# Mutating a minibinder against ribosomal protein eL18

The target is large ribosomal subunit protein eL18 from Thermoplasma acidophilum.

Target sequence: MDVSNKVSRALTQEIETLANISRESGSKLWRDIAERLASRRRGYASVNLSKIDKYAKDGDIIVVPGYVLGVGKISKKVTVGAYKFSKTAMEKLSNSGCAFMNISEIAKDNPKGTNVKIMR

Starting binder: SDDLSFRELKKIREFLENTDGAVKELMSKYSKKDLRRMARKMIRRLRRQIRRLEKSDEVSEEEKEERLKLLRQVIWLLKSFIYMVDMSQ

Predicted starting complex, target first:
């Protein structure tokens, strides 16, 4: 099985899951995220940990419709959902006690999108 | 009951807050498949506990919210654990 097919299938499943959650909950937020992920990847966000640290507060739920990159520090305890995390971002988030996951995993536990901050 | 105590939940949170360390330690003993299964089983258990707590009138609303917050935090850390297991070699 082609590795590129597995990545494409995983993204398609992520998009479909978000769209389904949006339809069932009535939330526009997850639909908007799904539509952004369905578009061309050059339009995806890229957000460094320094930006998250600057604007987030402890306990925030952050969604990045794209990439989380590892430049800077993270001293806040947050939950972050993204399309992908760089290796450095994962290490720093892990060492700071942050939670990080695919966006759909946030949506499964927060289908209305209540108190979600979108960062680009 | 199936419920974890507040003290037990705090200990699990403390272990999982160093997610990279938790993954490294447990992967020395268990396969990726087993770790994913164990973590998903714990998430289901905690979700059941949340549902029971939401219906309960045995504690104050302030204590209920504090316990719900901790339960949700542990679930999110378990999802991070699974994510990191999936990304490990």
């Amino acid at each position: 099985m082609d590795v590129s097919n597995k990545v494409s299938r995983a993204l398609t499943q992520e998009i479909e899951t978000l769209a389904n959650i949006s339809r069932e909950s009535g939330s526009k937020l997850w639909r908007d995220i799904a539509e952004r992920l369905a578009s061309r990847r050059r339009g995806y966000a890229s957000v460094n940990l320094s930006k998250i640290d600057k604007y987030a507060k402890d306990g925030d739920i952050i969604v990045v419709p794209g990439y989380v990159l590892g430049v800077g520090k993270i001293s806040k305890k947050v939950t972050v959902g993204a399309y992908k995390f760089s290796k450095t971002a994962m290490e720093k988030l892990s060492n700071s006690g942050c939670a990080f996951m695919n966006i759909s995993e946030i949506a499964k536990d927060n289908p209305k999108g209540t108190n979600v901050k979108i960062m680009r | 009951s199936d419920d974890l105590s507040f003290r037990e939940l705090k200990k699990i949170r403390e272990f999982l807050e160093n997610t990279d360390g938790a993954v490294k330690e447990l992967m020395s003993k268990y396969s990726k498949k087993d770790l994913r299964r164990m973590a998903r089983k714990m998430i289901r258990r905690l979700r059941r506990q949340i549902r029971r707590l939401e219906k309960s009138d045995e504690v104050s609303e302030e204590e209920k919210e504090e316990r719900l917050k901790l339960l949700r935090q542990v679930i999110w850390l378990l999802k991070s654990f699974i994510y990191m297991v999936d990304m490990s070699q």

Every structure and change in binding described here is a computed prediction, plausible but unmeasured.

## Mutant 1: D20H and L77W

Q: How does the starting binder respond to D20H in helix 2 and L77W in helix 4?

A: The modelled interaction gets much weaker, so the starting design remains the current lead. Like Asp20, His20 makes a backbone hydrogen bond to target Ser94. Trp77 spreads beyond leucine's partner, target Ala99, onto Gly97 and Cys98, but binder Glu17 loses its salt bridge to target Lys77. Neither mutation can be blamed separately.

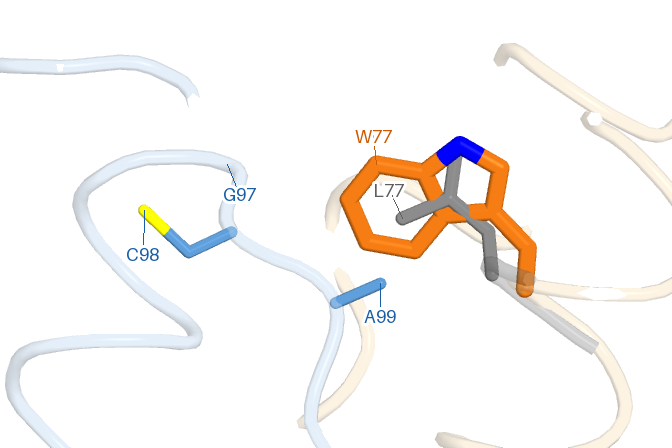
L77W beside target Gly97, Cys98 and Ala99, with the old side chain gray, the new one orange and target residues blue. These views use one predicted model apiece and draw its polar contacts as dashes; the text follows the consensus of the predictions, so the two can differ.

## Mutant 2: S80T

Q: What does an added methyl group in helix 4, S80T, do?

A: It strengthens the modelled interaction, and this mutant becomes the current lead. Both side chains rest against target Ala99 and Phe100 and hydrogen-bond to the latter's backbone. The unchanged contacts leave the gain unexplained, though the methyl may fill space more snugly while preserving the hydroxyl.

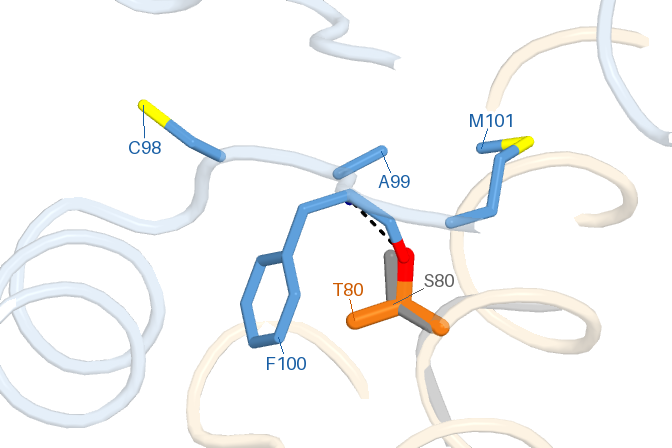
S80T with target Cys98, Ala99, Phe100 and Met101.

## Mutant 3: T19L

Q: What follows from making helix 2 more hydrophobic with T19L?

A: A much weaker modelled interaction, so the mutation is dropped. Binder Thr19 and Asp20 make backbone hydrogen bonds to target Ser94; both bonds vanish, and Leu19 only grazes target Ser94 and Cys98. A larger side chain may fit poorly here.

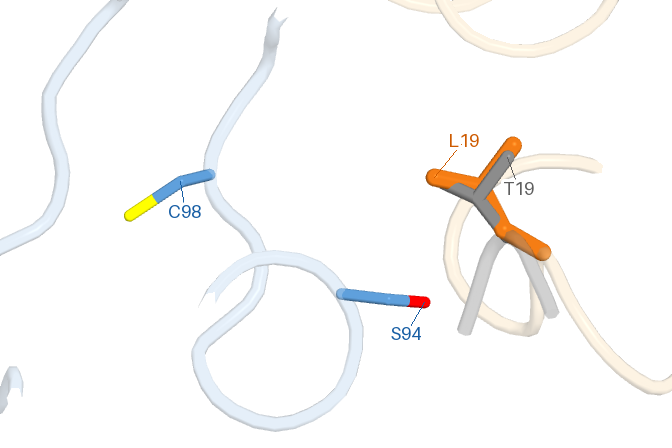
T19L near target Ser94 and Cys98.

## Mutant 4: Y83K

Q: Y83K trades an aromatic ring in helix 4 for a flexible, charged chain. What happens?

A: The modelled interaction gets stronger, and Y83K joins S80T in the current lead. Binder Tyr83 touches target Phe85, Met90, Phe100, Met101 and Asn102, whereas lysine keeps only Phe100. Elsewhere, the backbone bonds to target Ser94 disappear, but binder Arg72 and Ile75 engage target Asp109, and binder Glu17 settles against target Lys77. Removing the ring may let the binder seat differently.

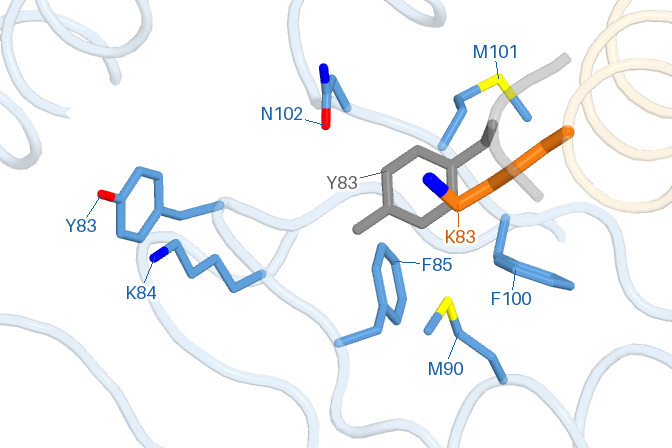
Y83K among target Phe85, Met90, Phe100, Met101 and Asn102.

## Mutant 5: W76Q and K79F

Q: How do W76Q and K79F, a turn apart on helix 4, fare together?

A: They greatly weaken the modelled interaction and are discarded. Binder Trp76 lies against target Ile61, Thr79, Met101, Ile106, Asp109 and Asn110; glutamine reaches only Thr79, with a hydrogen bond, and Met101. Binder Phe79 retains lysine's packing but cannot form its salt bridges to target Glu105 and Asp109. Either loss could matter.

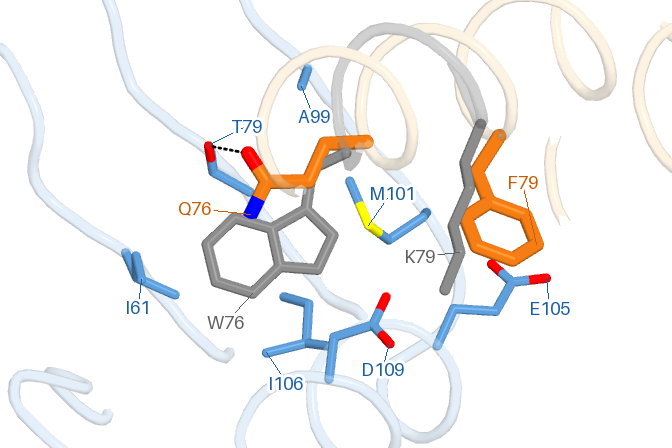
W76Q and K79F with target Ile61, Thr79, Met101, Glu105 and Asp109.

## Mutant 6: W76M

Q: What if the binder's Trp76 becomes methionine, W76M?

A: The modelled interaction weakens, so tryptophan stays. Methionine still meets target Thr79 and Met101 but misses Ile61, Ile106, Asp109 and Asn110. Hydrophobicity alone seems insufficient: a slender chain cannot cover the same surface as a broad indole ring.

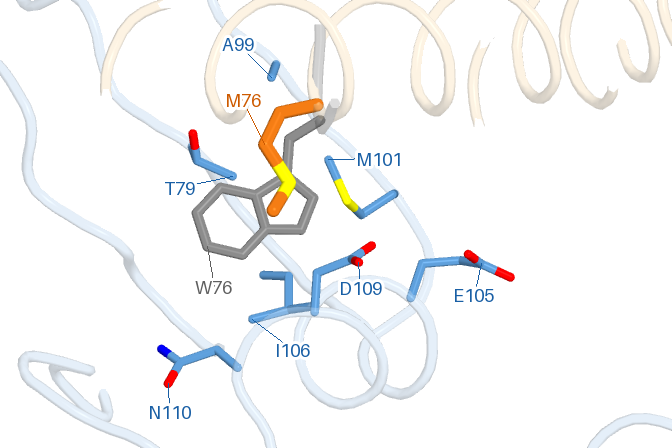
W76M with target Thr79, Met101, Ile106, Asp109 and Asn110.

## Mutant 7: Q73K

Q: Does a positive charge added to helix 4 by Q73K make a difference?

A: The modelled interaction is essentially unchanged, and the current lead stands. Binder Gln73 only brushes target Gly59, while lysine donates a hydrogen bond to the backbone of target Gly97. Binder Thr19 also engages target Ser94, but binder Ile75 leaves target Asp109. These changes may cancel out.

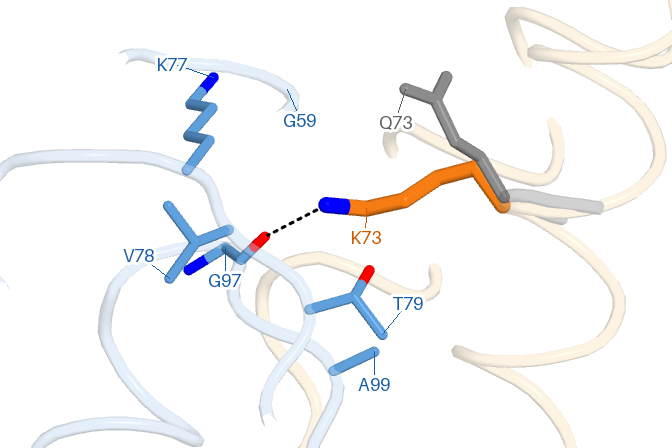
Q73K near target Gly59, Lys77, Thr79 and Gly97.

## Mutant 8: K79Y and K83L

Q: What comes of replacing two helix 4 lysines through K79Y and K83L?

A: The modelled interaction is weaker, and both lysines are retained. Leu83 adds packing against target Phe85 and Met101. Tyr79 stays against target Met101 and Glu105 but forfeits the salt bridges to Glu105 and Asp109. Losing positive charge beside this acidic patch is a plausible cause, although the pair does not isolate it.

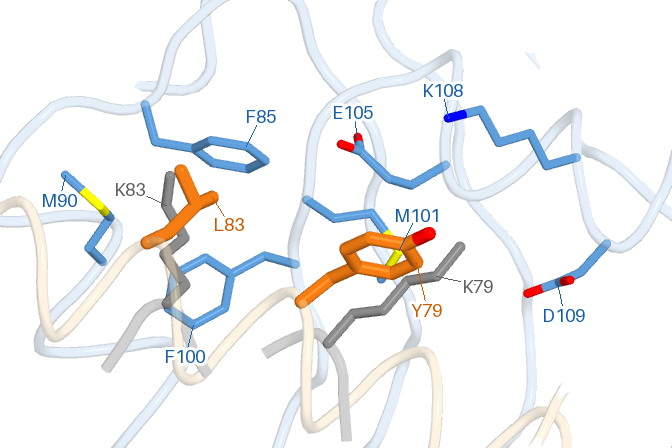
K79Y and K83L with target Phe85, Phe100, Met101, Glu105 and Asp109.

## Mutant 9: R72K and W76M

Q: How does W76M behave alongside R72K, also in helix 4?

A: The pair weakens the modelled interaction and is set aside. Binder Arg72 hydrogen-bonds to the backbone of target Asp109, whereas Lys72 finds no lasting partner. Met76 again covers only target Thr79 and Met101. W76M alone gives a similar decline and also removes the arginine's bond, so R72K shows no clear effect of its own.

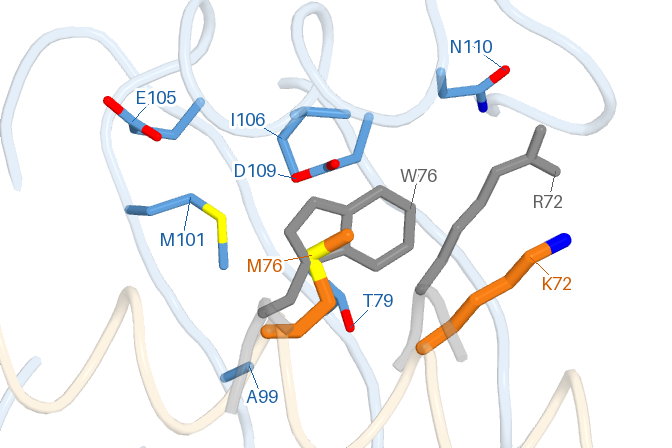
R72K and W76M with target Thr79, Met101, Ile106 and Asp109.

## Mutant 10: W76Q

Q: What does W76Q do by itself?

A: The modelled interaction becomes far weaker, leaving the current lead in place. Of tryptophan's partners on the target, glutamine keeps only Met101. A smaller, polar amide probably suits this largely hydrophobic patch poorly. This mutation could account for mutant 5's decline without K79F.

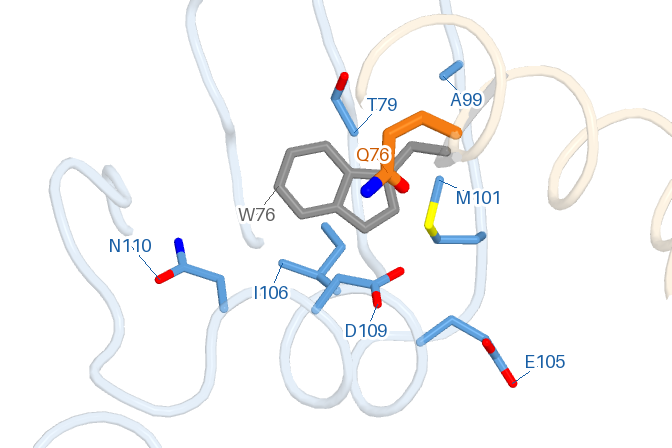
W76Q with target Thr79, Met101, Ile106 and Asp109.

## Mutant 11: M84H

Q: Toward the end of helix 4, what is the effect of M84H?

A: It sharply weakens the modelled interaction and is not kept. Histidine preserves methionine's packing against target Ser94 and Phe100 and adds a hydrogen bond to Ser94, but binder Met87 loses target Met90. A rigid, polar ring may be harder to bury beside phenylalanine than a pliable, nonpolar chain.

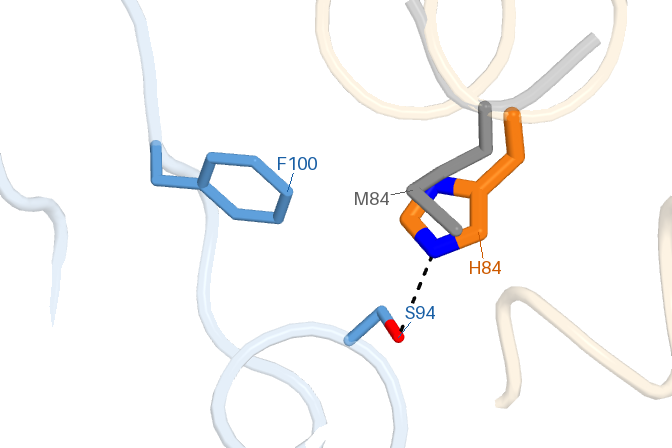
M84H beside target Ser94 and Phe100.

## Mutant 12: Q73L

Q: How does Q73L, a hydrophobic change at binder position 73, turn out?

A: The modelled interaction gets weaker, so glutamine remains. A glancing contact with target Gly59 gives way to an equally faint one with target Thr79, and binder Glu17 no longer packs against target Lys77. These small shifts do not clearly explain the result.

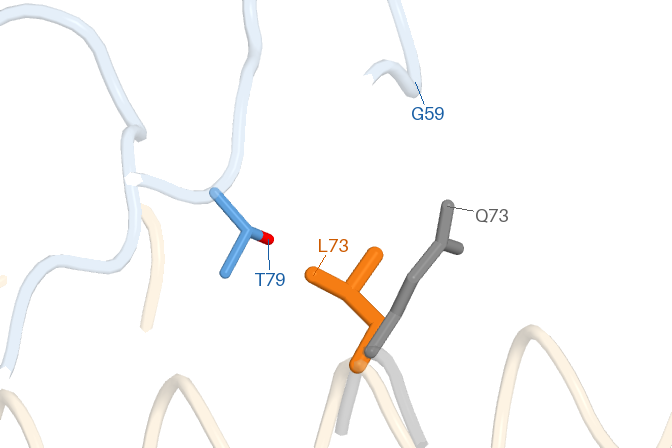
Q73L near target Gly59 and Thr79.

## Mutant 13: Q73N and T80R

Q: In helix 4, Q73N shortens one side chain and T80R lengthens another. What results?

A: A far weaker modelled interaction, and neither is carried forward. The binder cannot be placed reliably, so its new contacts are unknown. Gln73 hardly meets the target, while Thr80 sits against target Ala99 and the Phe100 backbone. Crowding by arginine is therefore the likelier cause, though it is untested alone.

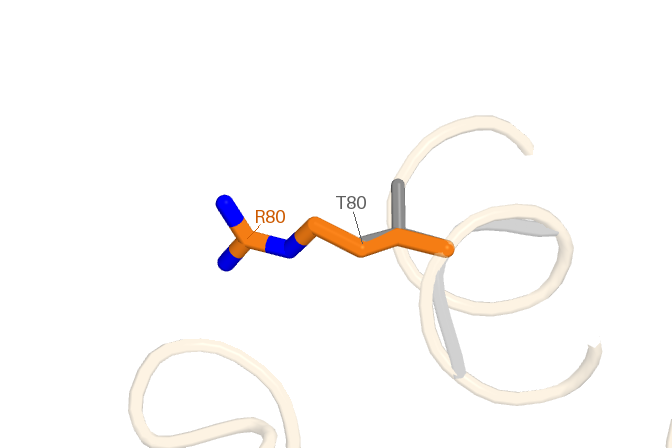
T80R, with the previous binder laid onto the new pose.

## Mutant 14: W76R

Q: What about a long, positively charged side chain at binder position 76, W76R?

A: The modelled interaction weakens greatly, and the current lead is unchanged. Arginine reaches target Thr79 and Met101 but loses tryptophan's other contacts and forms no salt bridge with nearby target Glu105 or Asp109. Length and charge apparently cannot replace a wide nonpolar face.

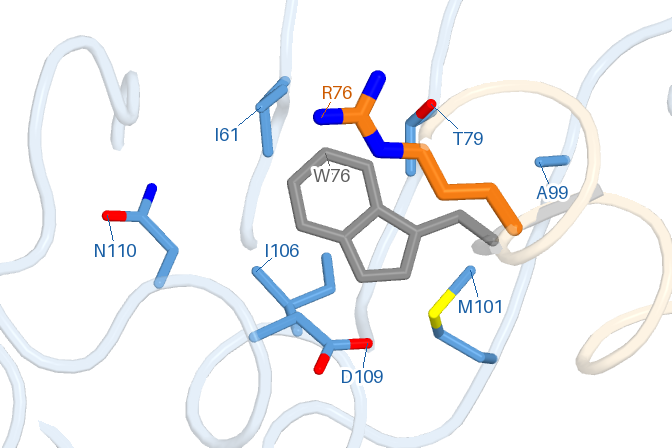
W76R with target Ile61, Thr79, Met101, Ile106 and Asp109.

## Mutant 15: T19S and L77Y

Q: What happens with T19S in helix 2 and L77Y in helix 4?

A: The modelled interaction gets slightly stronger, and both enter the current lead. Ser19 hydrogen-bonds to target Ser94, which Thr19 only skims. Tyr77 keeps leucine's contact with target Ala99, extends over Gly97 and Cys98, and hydrogen-bonds to the Gly97 backbone. A ring bearing a hydroxyl plausibly suits this exposed loop, but the gain cannot be assigned to either mutation.

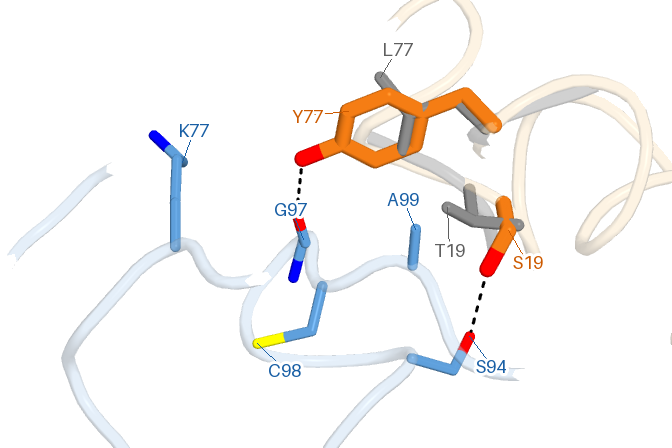
T19S and L77Y with target Ser94, Gly97, Cys98 and Ala99.

## Mutant 16: W76D

Q: How does the binder respond to an acidic residue in helix 4, W76D?

A: Its modelled interaction is far weaker, so the mutation is rejected. No reliable bound arrangement emerges from which to read contacts. Aspartate presumably gives up tryptophan's broad packing and may be repelled by target Glu105 and Asp109.

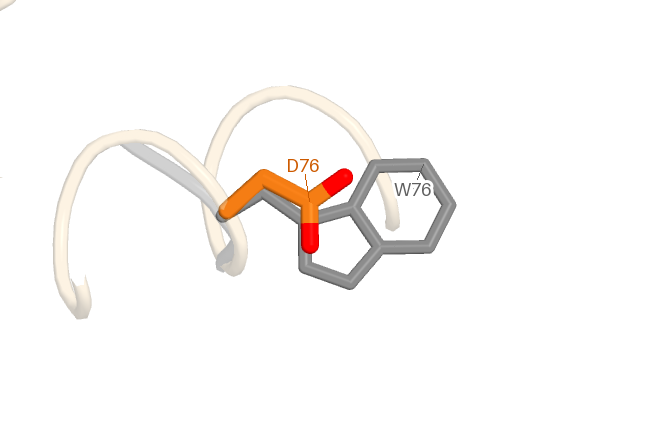
W76D, with the previous binder superimposed on the new pose.

## Mutant 17: S19Q and Y77I

Q: What do S19Q and Y77I do at the binder's two recently changed positions?

A: Together they weaken the modelled interaction, so Ser19 and Tyr77 stay. Gln19 touches target Ser94 without serine's hydrogen bond. Ile77 meets only target Ala99, losing tyrosine's bond to Gly97 and its packing along the loop. Both losses may contribute.

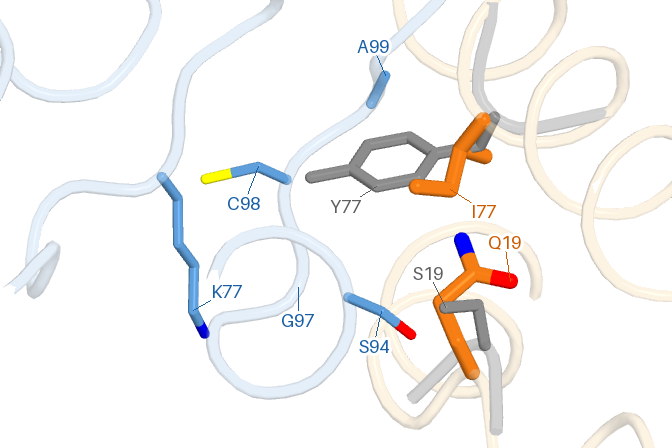
S19Q and Y77I with target Ser94, Gly97, Cys98 and Ala99.

## Mutant 18: Q73T

Q: What does a small polar side chain at binder position 73, Q73T, bring?

A: The modelled interaction holds about steady, and the mutation is not adopted. Glutamine's faint contact with target Gly59 goes, and threonine finds no stable partner. Binder Glu17 trades its salt bridge with target Lys77 for a backbone hydrogen bond to target Gly97, perhaps an even exchange.

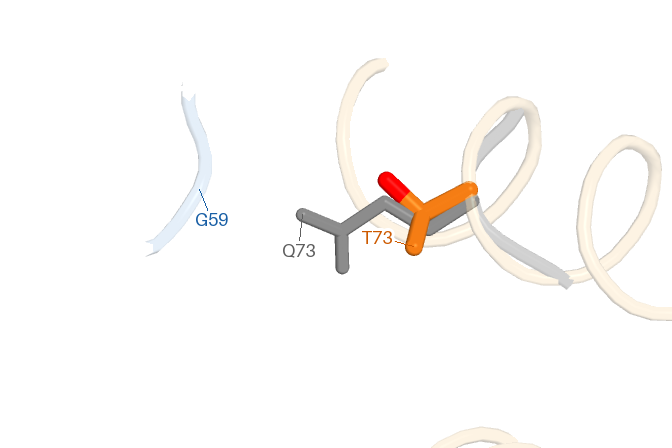
Q73T near target Gly59.

## What this target wants from a binder

The best design overall carries T19S, L77Y, S80T and Y83K. Its interface is confidently predicted, and its modelled interaction is much stronger than the starting binder's.

Final binder: SDDLSFRELKKIREFLENSDGAVKELMSKYSKKDLRRMARKMIRRLRRQIRRLEKSDEVSEEEKEERLKLLRQVIWYLKTFIKMVDMSQ

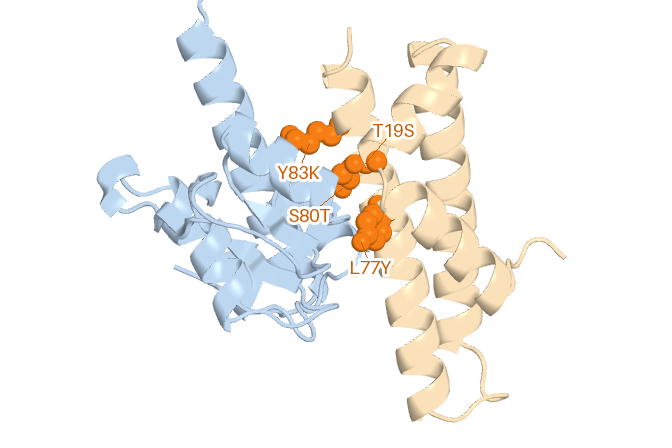
The final complex, with the target pale blue, the binder pale orange and side chains that differ from the start as orange spheres.

The predictions favor an interface carried by binder helix 4. The clearest preference is for a broad aromatic side chain, Trp76, over target Ile61, Met101 and Ile106; methionine is less favorable, and glutamine, arginine and aspartate far less so. Compact Thr80 suits the backbone of target Phe100, and flexible, nonpolar Met84 suits packing against the same residue. At binder position 83, lysine is preferred to tyrosine despite touching less of the target.

Evidence from paired mutations is less certain. It favors a positive Lys79 facing target Glu105 and Asp109, Tyr77 along the target's Gly97 loop, and a small hydrogen-bonding Ser19 beside target Ser94. Binder position 73 is peripheral and tolerates glutamine, lysine or threonine.

The predictions argue against replacing the binder's Trp76, and against leucine at its positions 19 or 73, histidine at 84 and probably arginine at 80. An extra hydrogen bond or wider contact does not by itself ensure a stronger modelled interaction.